# Fitting a helical minibinder to a YheU family protein

How does a small protein cover an oily surface that is bordered by charges? Nonpolar side chains gain from being buried together, while charged groups pay a price for leaving water unless they find a partner. The site on our target, a YheU family protein from Pseudobdellovibrionaceae, poses this problem, with aromatic and aliphatic side chains lying among aspartates and glutamates.

The target sequence: MNEEVKPPVEIPQEDLSADAIEGIIEAFILREGTDYGSVEVSLSAKKEQIRKQLARKDIKIVFDFASESVTLMTKAEWQKLQRLSQT

The starting design, a 70-residue minibinder: SEEEELKRRMKLLAKLYIFYKRVIKKGDDKNKVEIARAALRHFMKDIKEKFPDYSDDEFMEMLEEFLKEQ

Folding the sequences together gives this model.
């Protein structure tokens, strides 16, 4: 039985406004479910870390068909899912 | 096969198009519309680049077919 795999779709960050990218970052951090007690420091630091990861191309903005939502995933995870969808 | 891969991608394009229409209809903030439009545009562009022997009319016919199946 061949199961249909729905790999995520990359959304190039250069196609998005800075405001849209900030919204994606904020949504991702909130979805992580964090135990950060110092919210101001933790949130700001997390956002900056993600901005740097995007600038370095270490993570990708993707649309996930399973959750029907936009999120972030590592380049390695994205590549693995692309390979699995082609088997 | 090349044809099987194209059909798989066009089926996903149809699902993404339906998601885009829901975002527009719901009337959320403009960032969600922008993001969904970018996803749709990029996905279609990638399909056209990977399957250059197919015409725009052929892509549209396949999209319409899979939209009916959704």
């Amino acid at each position: 039985m061949n199961e249909e795999v729905k790999p995520p779709v990359e959304i190039p960050q250069e196609d998005l406004s800075a405001d849209a990218i900030e919204g994606i970052i904020e949504a991702f951090i909130l979805r992580e479910g964090t135990d950060y007690g110092s919210v101001e420091v933790s949130l700001s630091a997390k956002k900056e870390q993600i901005r740097k990861q995007l600038a370095r191309k270490d993570i990708k903005i993707v649309f996930d068909f399973a959750s029907e939502s936009v999120t972030l995933m590592t380049k390695a995870e994205w590549q693995k899912l692309q390979r699995l969808s082609q088997t | 096969s090349e044809e099987e891969e194209l059909k798989r991608r066009m089926k996903l394009l149809a699902k993404l198009y339906i998601f885009y229409k829901r975002v527009i209809k719901k009337g959320d903030d403009k960032n969600k519309v922008e993001i969904a439009r970018a996803a749709l545009r990029h996905f279609m562009k990638d399909i056209k680049e990977k399957f250059p022997d197919y015409s725009d009319d052929e892509f549209m016919e396949m999209l319409e077919e899979f939209l009916k199946e959704q």

Every structure and every effect on binding described here is computed rather than measured. Each candidate is made by editing the best design so far and is compared with it. Edited residues always belong to the binder.

## Helix 2 and the positions around the interface

Q: What happens on changing asparagine 31 to glutamine and glutamate 34 to lysine? On helix 2, Asn31 hydrogen bonds to target Asp19 and rests against Ala20, while Glu34 hydrogen bonds to the side chain and backbone of target Ser17.

A: Predicted binding is greatly reduced, and no reliable bound arrangement emerges. Lysine cannot accept hydrogen bonds as glutamate does, which is a plausible cause, though the longer glutamine may contribute.

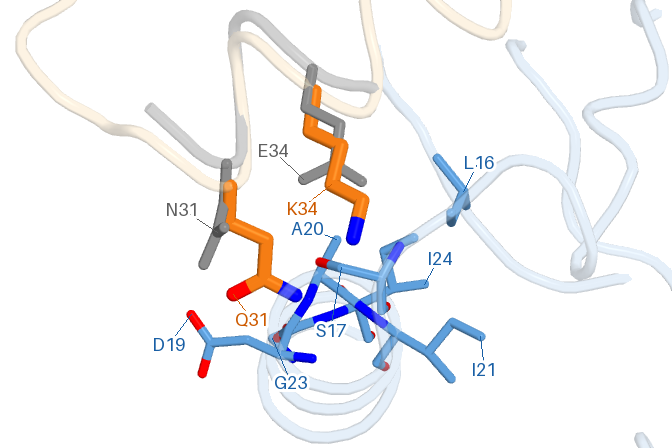
Asparagine 31 to glutamine and glutamate 34 to lysine, overlaid on the earlier pose near target Ser17, Asp19 and Ala20, with old side chains gray, new ones orange and target residues blue. Each close-up shows one of several predicted models, with close polar atoms joined by dashes; a bond that most other predictions lack is treated as absent in the text.

Q: What about lysine 11 to methionine, at a helix 1 position with no lasting target contact?

A: Predicted binding is essentially unchanged, and the edit is not kept. Met11 does not engage the target either, which probably explains why losing the charge matters little.

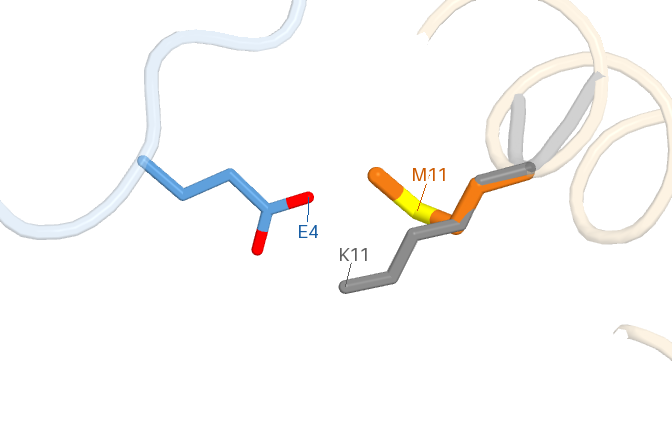
Lysine 11 to methionine, with target Glu4.

Q: Binder Ala39, on helix 2, sits against target Ile11. What does alanine 39 to phenylalanine do?

A: It is predicted to impair binding severely, leaving the binder's placement uncertain. Alanine lets a helix approach very closely, and there is probably no room here for a ring, even one with suitably nonpolar chemistry.

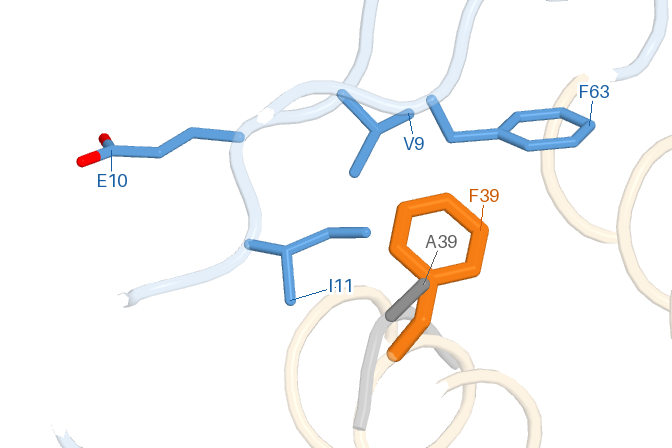
Alanine 39 to phenylalanine, overlaid on the earlier pose near target Val9, Ile11 and Phe63.

Q: How do lysine 11 to threonine, alanine 39 to asparagine and phenylalanine 43 to histidine fare together? Lys11 has no regular partner, Ala39 meets target Ile11, and Phe43 covers target Val9.

A: The candidate is expected to reduce affinity sharply and yields no convincing complex. Polar groups facing valine and isoleucine would give up water without gaining hydrogen bonds. That makes positions 39 and 43 the likelier culprits, though neither is isolated.

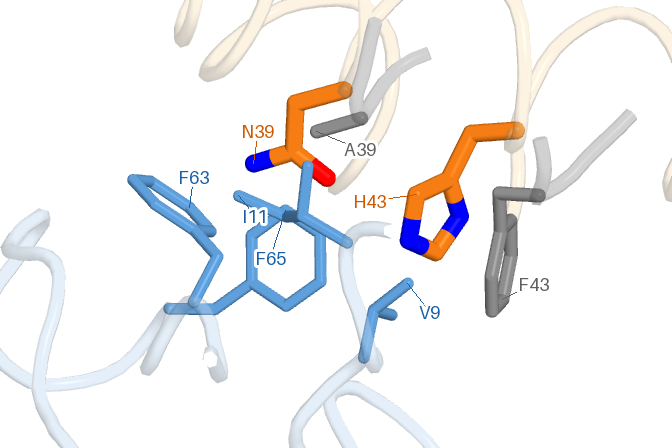
Alanine 39 to asparagine and phenylalanine 43 to histidine, with target Val9 and Ile11.

Q: What follows from asparagine 31 to arginine with isoleucine 35 to threonine? Asn31 contacts target Asp19 and Ala20, and Ile35, a helical turn away, lies among target Leu16, Ala20, Ile24 and Val70.

A: The modelled interaction gets stronger, making this the best design so far. Arg31 stays against target Asp19 and Ala20 and forms salt bridges with Asp19 and Glu26. The smaller Thr35 keeps contact with target Leu16 and Val70. Either charge pairing or an easier fit at position 35 could account for the gain.

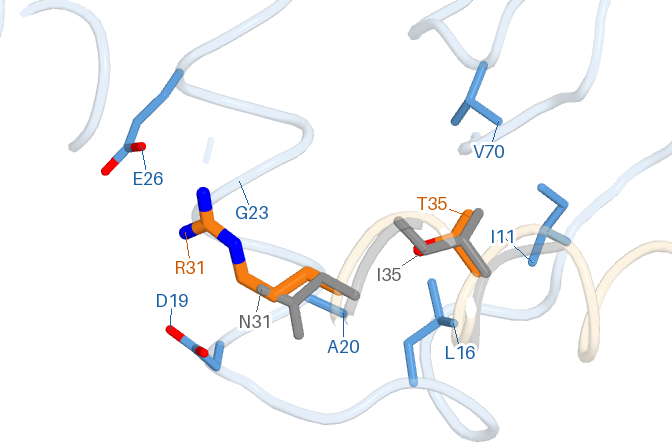
Isoleucine 35 to threonine and asparagine 31 to arginine, with target Leu16, Asp19, Glu26 and Val70.

## Helix 1, the target's phenylalanines and their surroundings

Q: What is the effect of arginine 8 to glutamine, lysine 11 to arginine and glutamate 58 to aspartate? Arg8 on helix 1 only grazes target Val5 and Pro7. Lys11 and helix 3's Glu58 make no consistent contact.

A: Predicted binding stays about level, so the edits are dropped. None of the new side chains settles on the target, which fits that result, although binder Glu34 picks up contact with target Leu16.

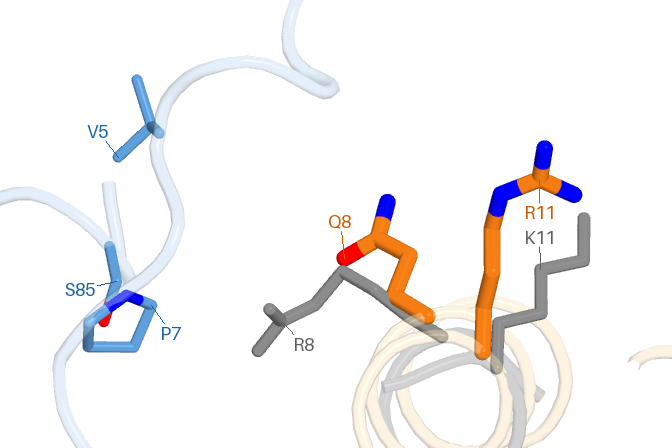
Arginine 8 to glutamine and lysine 11 to arginine, with target Val5, Pro7 and Ser85.

Q: Binder Leu12 lies against target Lys6 and Phe65, and binder Arg31 pairs with target Asp19 and Glu26. What do leucine 12 to tyrosine and arginine 31 to histidine bring?

A: The modelled interaction gets much weaker, with no dependable docking position. Tyrosine may crowd the space that leucine fills, and the shorter, mostly neutral histidine is unlikely to preserve the salt bridges. Their effects cannot be separated.

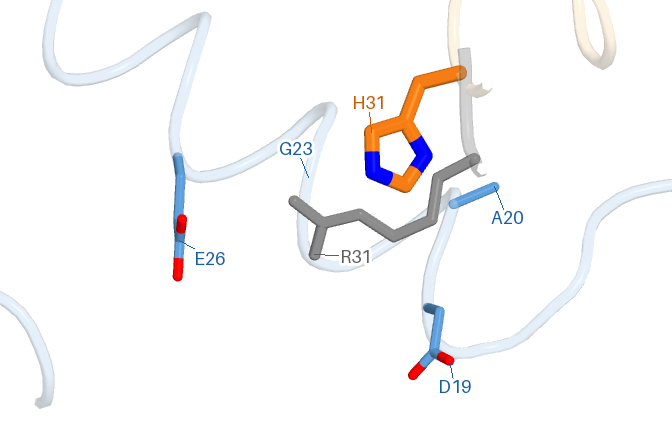
Arginine 31 to histidine, with target Asp19, Ala20 and Glu26.

Q: How about leucine 12 to valine with arginine 22 to glutamine? Leu12 touches target Lys6 and Phe65, and Arg22, farther along helix 1, forms a salt bridge with target Glu68.

A: Predicted binding falls steeply. Val12 reaches target Phe65 but no longer Lys6, and Gln22 loses hold of the target. A new contact between binder Leu16 and target Val9 apparently cannot make up for the shorter reach and missing charge.

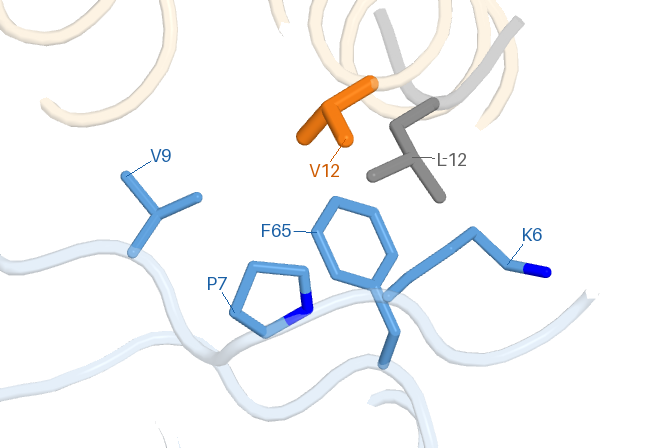
Leucine 12 to valine, with target Lys6, Val9 and Phe65.

Q: What comes of arginine 8 to glutamine, phenylalanine 19 to methionine and lysine 32 to methionine? Arg8 brushes target Val5 and Pro7, Phe19 on helix 1 presses against target Phe63, and Lys32 on helix 2 has no stable partner.

A: This set is expected to reduce affinity greatly, and the binder cannot be placed with confidence. Replacing a flat ring with a flexible chain may spoil the aromatic packing, though the other edits could share responsibility.

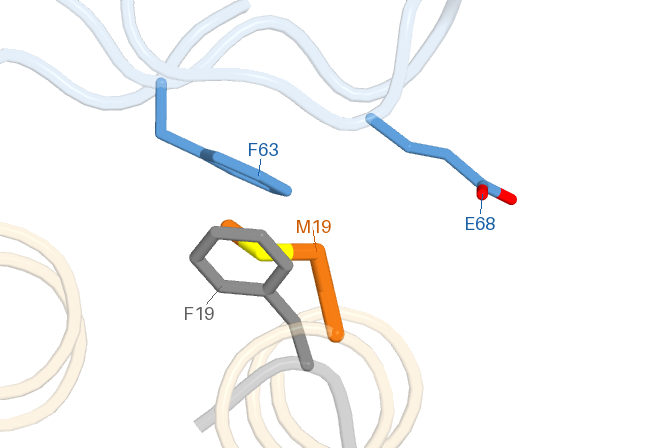
Phenylalanine 19 to methionine, with target Phe63 and Glu68.

Q: What does glutamate 58 to aspartate do alone? Glu58 sits on helix 3, away from the target.

A: The modelled interaction is about as strong as before, and the edit is set aside. Asp58 retains the charge and remains out of reach, so the interface probably sees little difference.

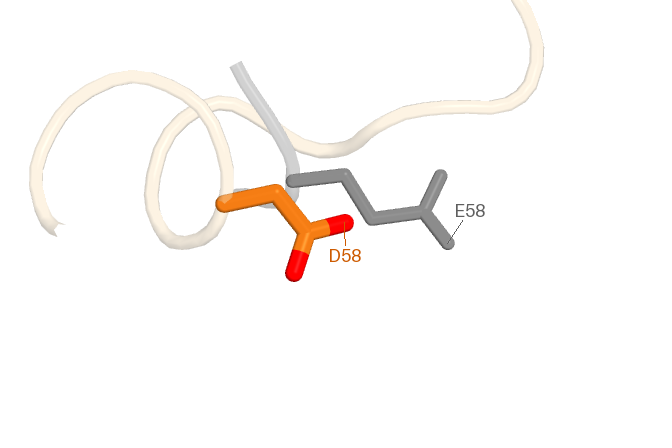
Glutamate 58 to aspartate, with no target residue near enough to draw.

Q: What happens with lysine 15 to tyrosine and phenylalanine 19 to methionine? On neighboring turns of helix 1, Lys15 lies along target Lys6 and Phe65, and Phe19 meets target Phe63.

A: The pair is predicted to impair binding heavily, and no trustworthy complex results. Met19 again accompanies a large loss, suggesting that the original ring matters, but a bulky Tyr15 could be disruptive too.

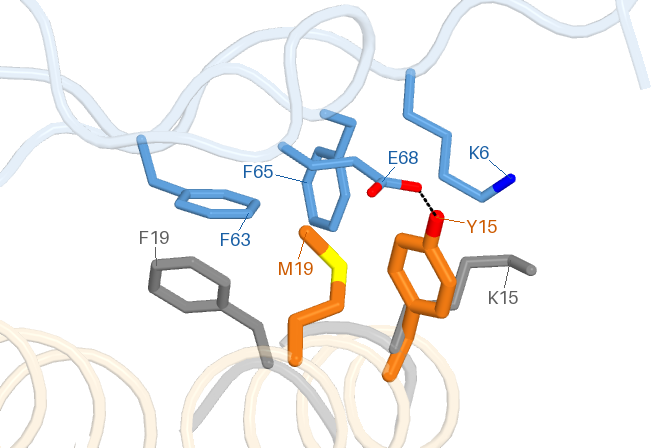
Phenylalanine 19 to methionine and lysine 15 to tyrosine, with target Lys6, Phe63 and Phe65.

## Polar contacts along the rim

Q: Binder Arg22 pairs with target Glu68, and binder Glu34 hydrogen bonds to target Ser17. How do arginine 22 to lysine and glutamate 34 to isoleucine turn out?

A: Predicted binding is far weaker, and the bound geometry is unresolved. Isoleucine's side chain cannot hydrogen bond, while lysine keeps the positive charge but lacks arginine's broad, forked tip for gripping a carboxylate. Either change might explain the loss.

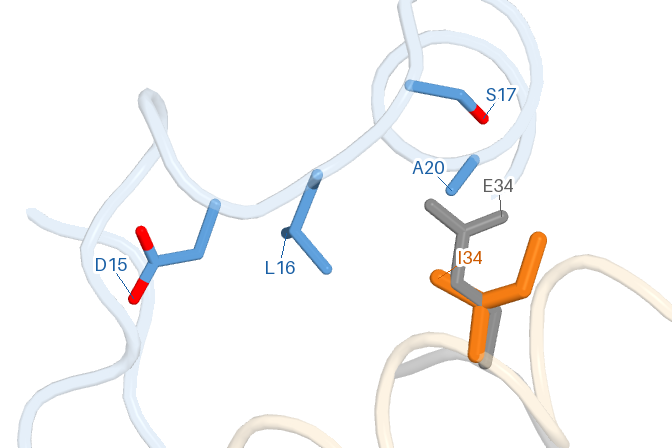
Glutamate 34 to isoleucine, overlaid on the earlier pose near target Leu16, Ser17 and Ala20.

Q: What about arginine 9 to tyrosine, arginine 31 to asparagine and glutamate 58 to aspartate? Arg9 on helix 1 and Glu58 have no persistent target contact, while Arg31 bridges to target Asp19 and Glu26.

A: The combination is expected to enhance affinity, and all three edits carry forward. Asn31 rests on target Asp19 and Ala20 without the salt bridges, and neither Tyr9 nor Asp58 engages the target. The contacts do not explain the gain. They do suggest that the Arg31 bridges are dispensable, hinting that Thr35 contributes to the earlier improvement.

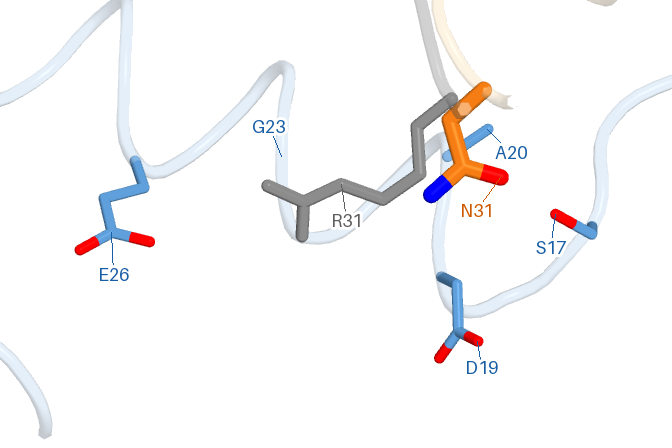
Arginine 31 to asparagine, with target Asp19, Ala20 and Glu26.

## Side-chain packing across both helices

Q: Binder Leu12 still contacts target Lys6 and Phe65. What does leucine 12 to asparagine do?

A: Predicted binding is reduced, so leucine stays. Asn12 touches the same target residues, which points to chemistry as the cause: an amide is probably a poorer match for a phenyl ring and the hydrocarbon stem of a lysine.

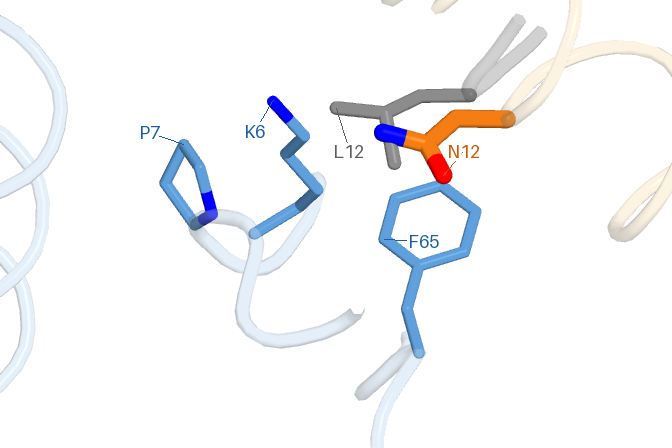
Leucine 12 to asparagine, with target Lys6, Pro7 and Phe65.

Q: Binder Ala38, on helix 2, only just reaches target Ile11 and Leu16. What follows from alanine 38 to valine?

A: The edit is predicted to improve binding and joins the best design so far. Val38 nestles against target Ile11, Asp15 and Leu16, its extra methyl groups probably filling a gap. Unlike the earlier edit at Ala39, this is a modest enlargement where contact is loose.

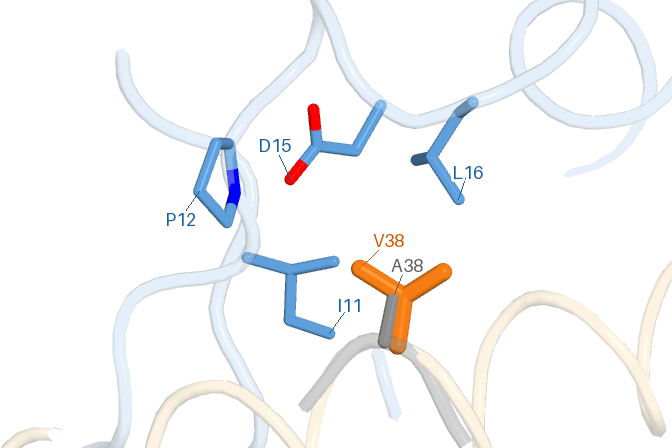
Alanine 38 to valine, with target Ile11, Asp15 and Leu16.

Q: Binder Arg8 now lies against target Glu3. How does arginine 8 to glutamine fare alone?

A: The modelled interaction gets weaker, and arginine is retained. Gln8 merely skims target Asn2, so it probably lacks the reach and positive charge that suit Glu3. The same edit appears in an earlier neutral candidate, but there Arg8 has little contact to lose.

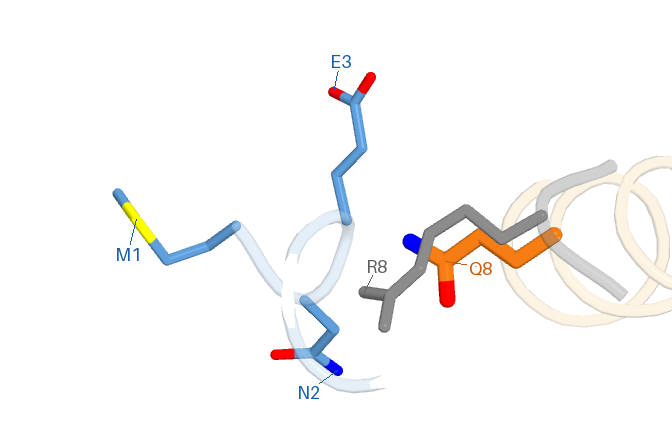
Arginine 8 to glutamine, with target Asn2 and Glu3.

Q: What results from phenylalanine 19 to methionine, arginine 37 to glycine and glutamate 49 to glycine? Phe19 now touches target Phe63, Glu68 and Val70, while Arg37 and Glu49 on helix 2 have no regular target partners.

A: Predicted binding is reduced by a wide margin. Met19 keeps target Phe63 and Glu68 but loses Val70, and binder Arg41 loses its salt bridge to target Asp15. Binder Lys15 gains a bridge to target Glu68, and binder Asn31 a hydrogen bond to the target's Asp19 backbone, yet these do not compensate. The missing ring and glycine's tendency to loosen helices are both plausible causes.

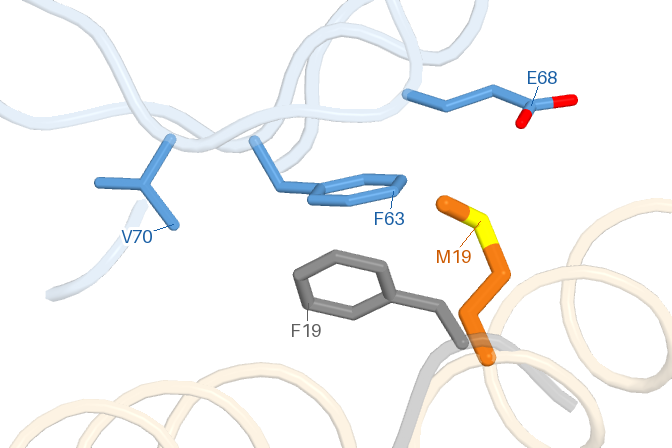
Phenylalanine 19 to methionine, with target Phe63, Glu68 and Val70.

## The interface as a whole

The best design overall carries arginine 9 to tyrosine, isoleucine 35 to threonine, alanine 38 to valine and glutamate 58 to aspartate. Its interface is modelled with confidence, and its predicted binding is far better than that of the starting design.

Its sequence: SEEEELKRYMKLLAKLYIFYKRVIKKGDDKNKVETARVALRHFMKDIKEKFPDYSDDDFMEMLEEFLKEQ

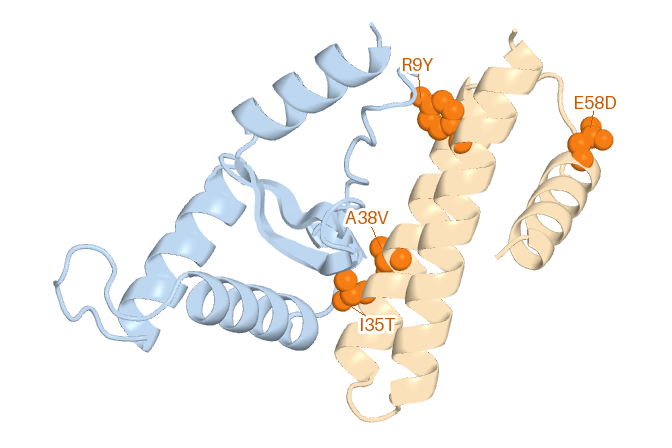
The final complex, with the target pale blue, the binder pale orange and side chains that differ from the start as orange spheres.

On binder helix 1, the predictions favor a nonpolar stripe over the target's aromatic residues: Leu12 against target Phe65, and Leu16 and Phe19 against target Phe63. Leucine is preferred to polar asparagine at position 12. An aromatic ring seems preferable at 19, although methionine is only tried alongside other edits.

On helix 2, they favor compact side chains around target Ile11 and Leu16, namely binder Thr35, Val38 and Ala39, with Val38 the only gain traced to a single edit. Beyond them, binder His42 and Phe43 cover target Pro12 and Val9.

At the rim, the favored design sets binder Arg8, Arg22 and Arg41 against target Glu3, Glu68 and Asp15, respectively, while neutral asparagine suffices at 31. Binder Glu34 is prudent to keep: both candidates that replace it fare poorly, though each carries another edit and its hydrogen bonds are not among the final contacts.

The predictions argue against a large ring at binder position 39 and an amide at 12. More tentatively, they discourage polar replacements at 39 and 43, replacing Arg22, and adding glycines to helix 2.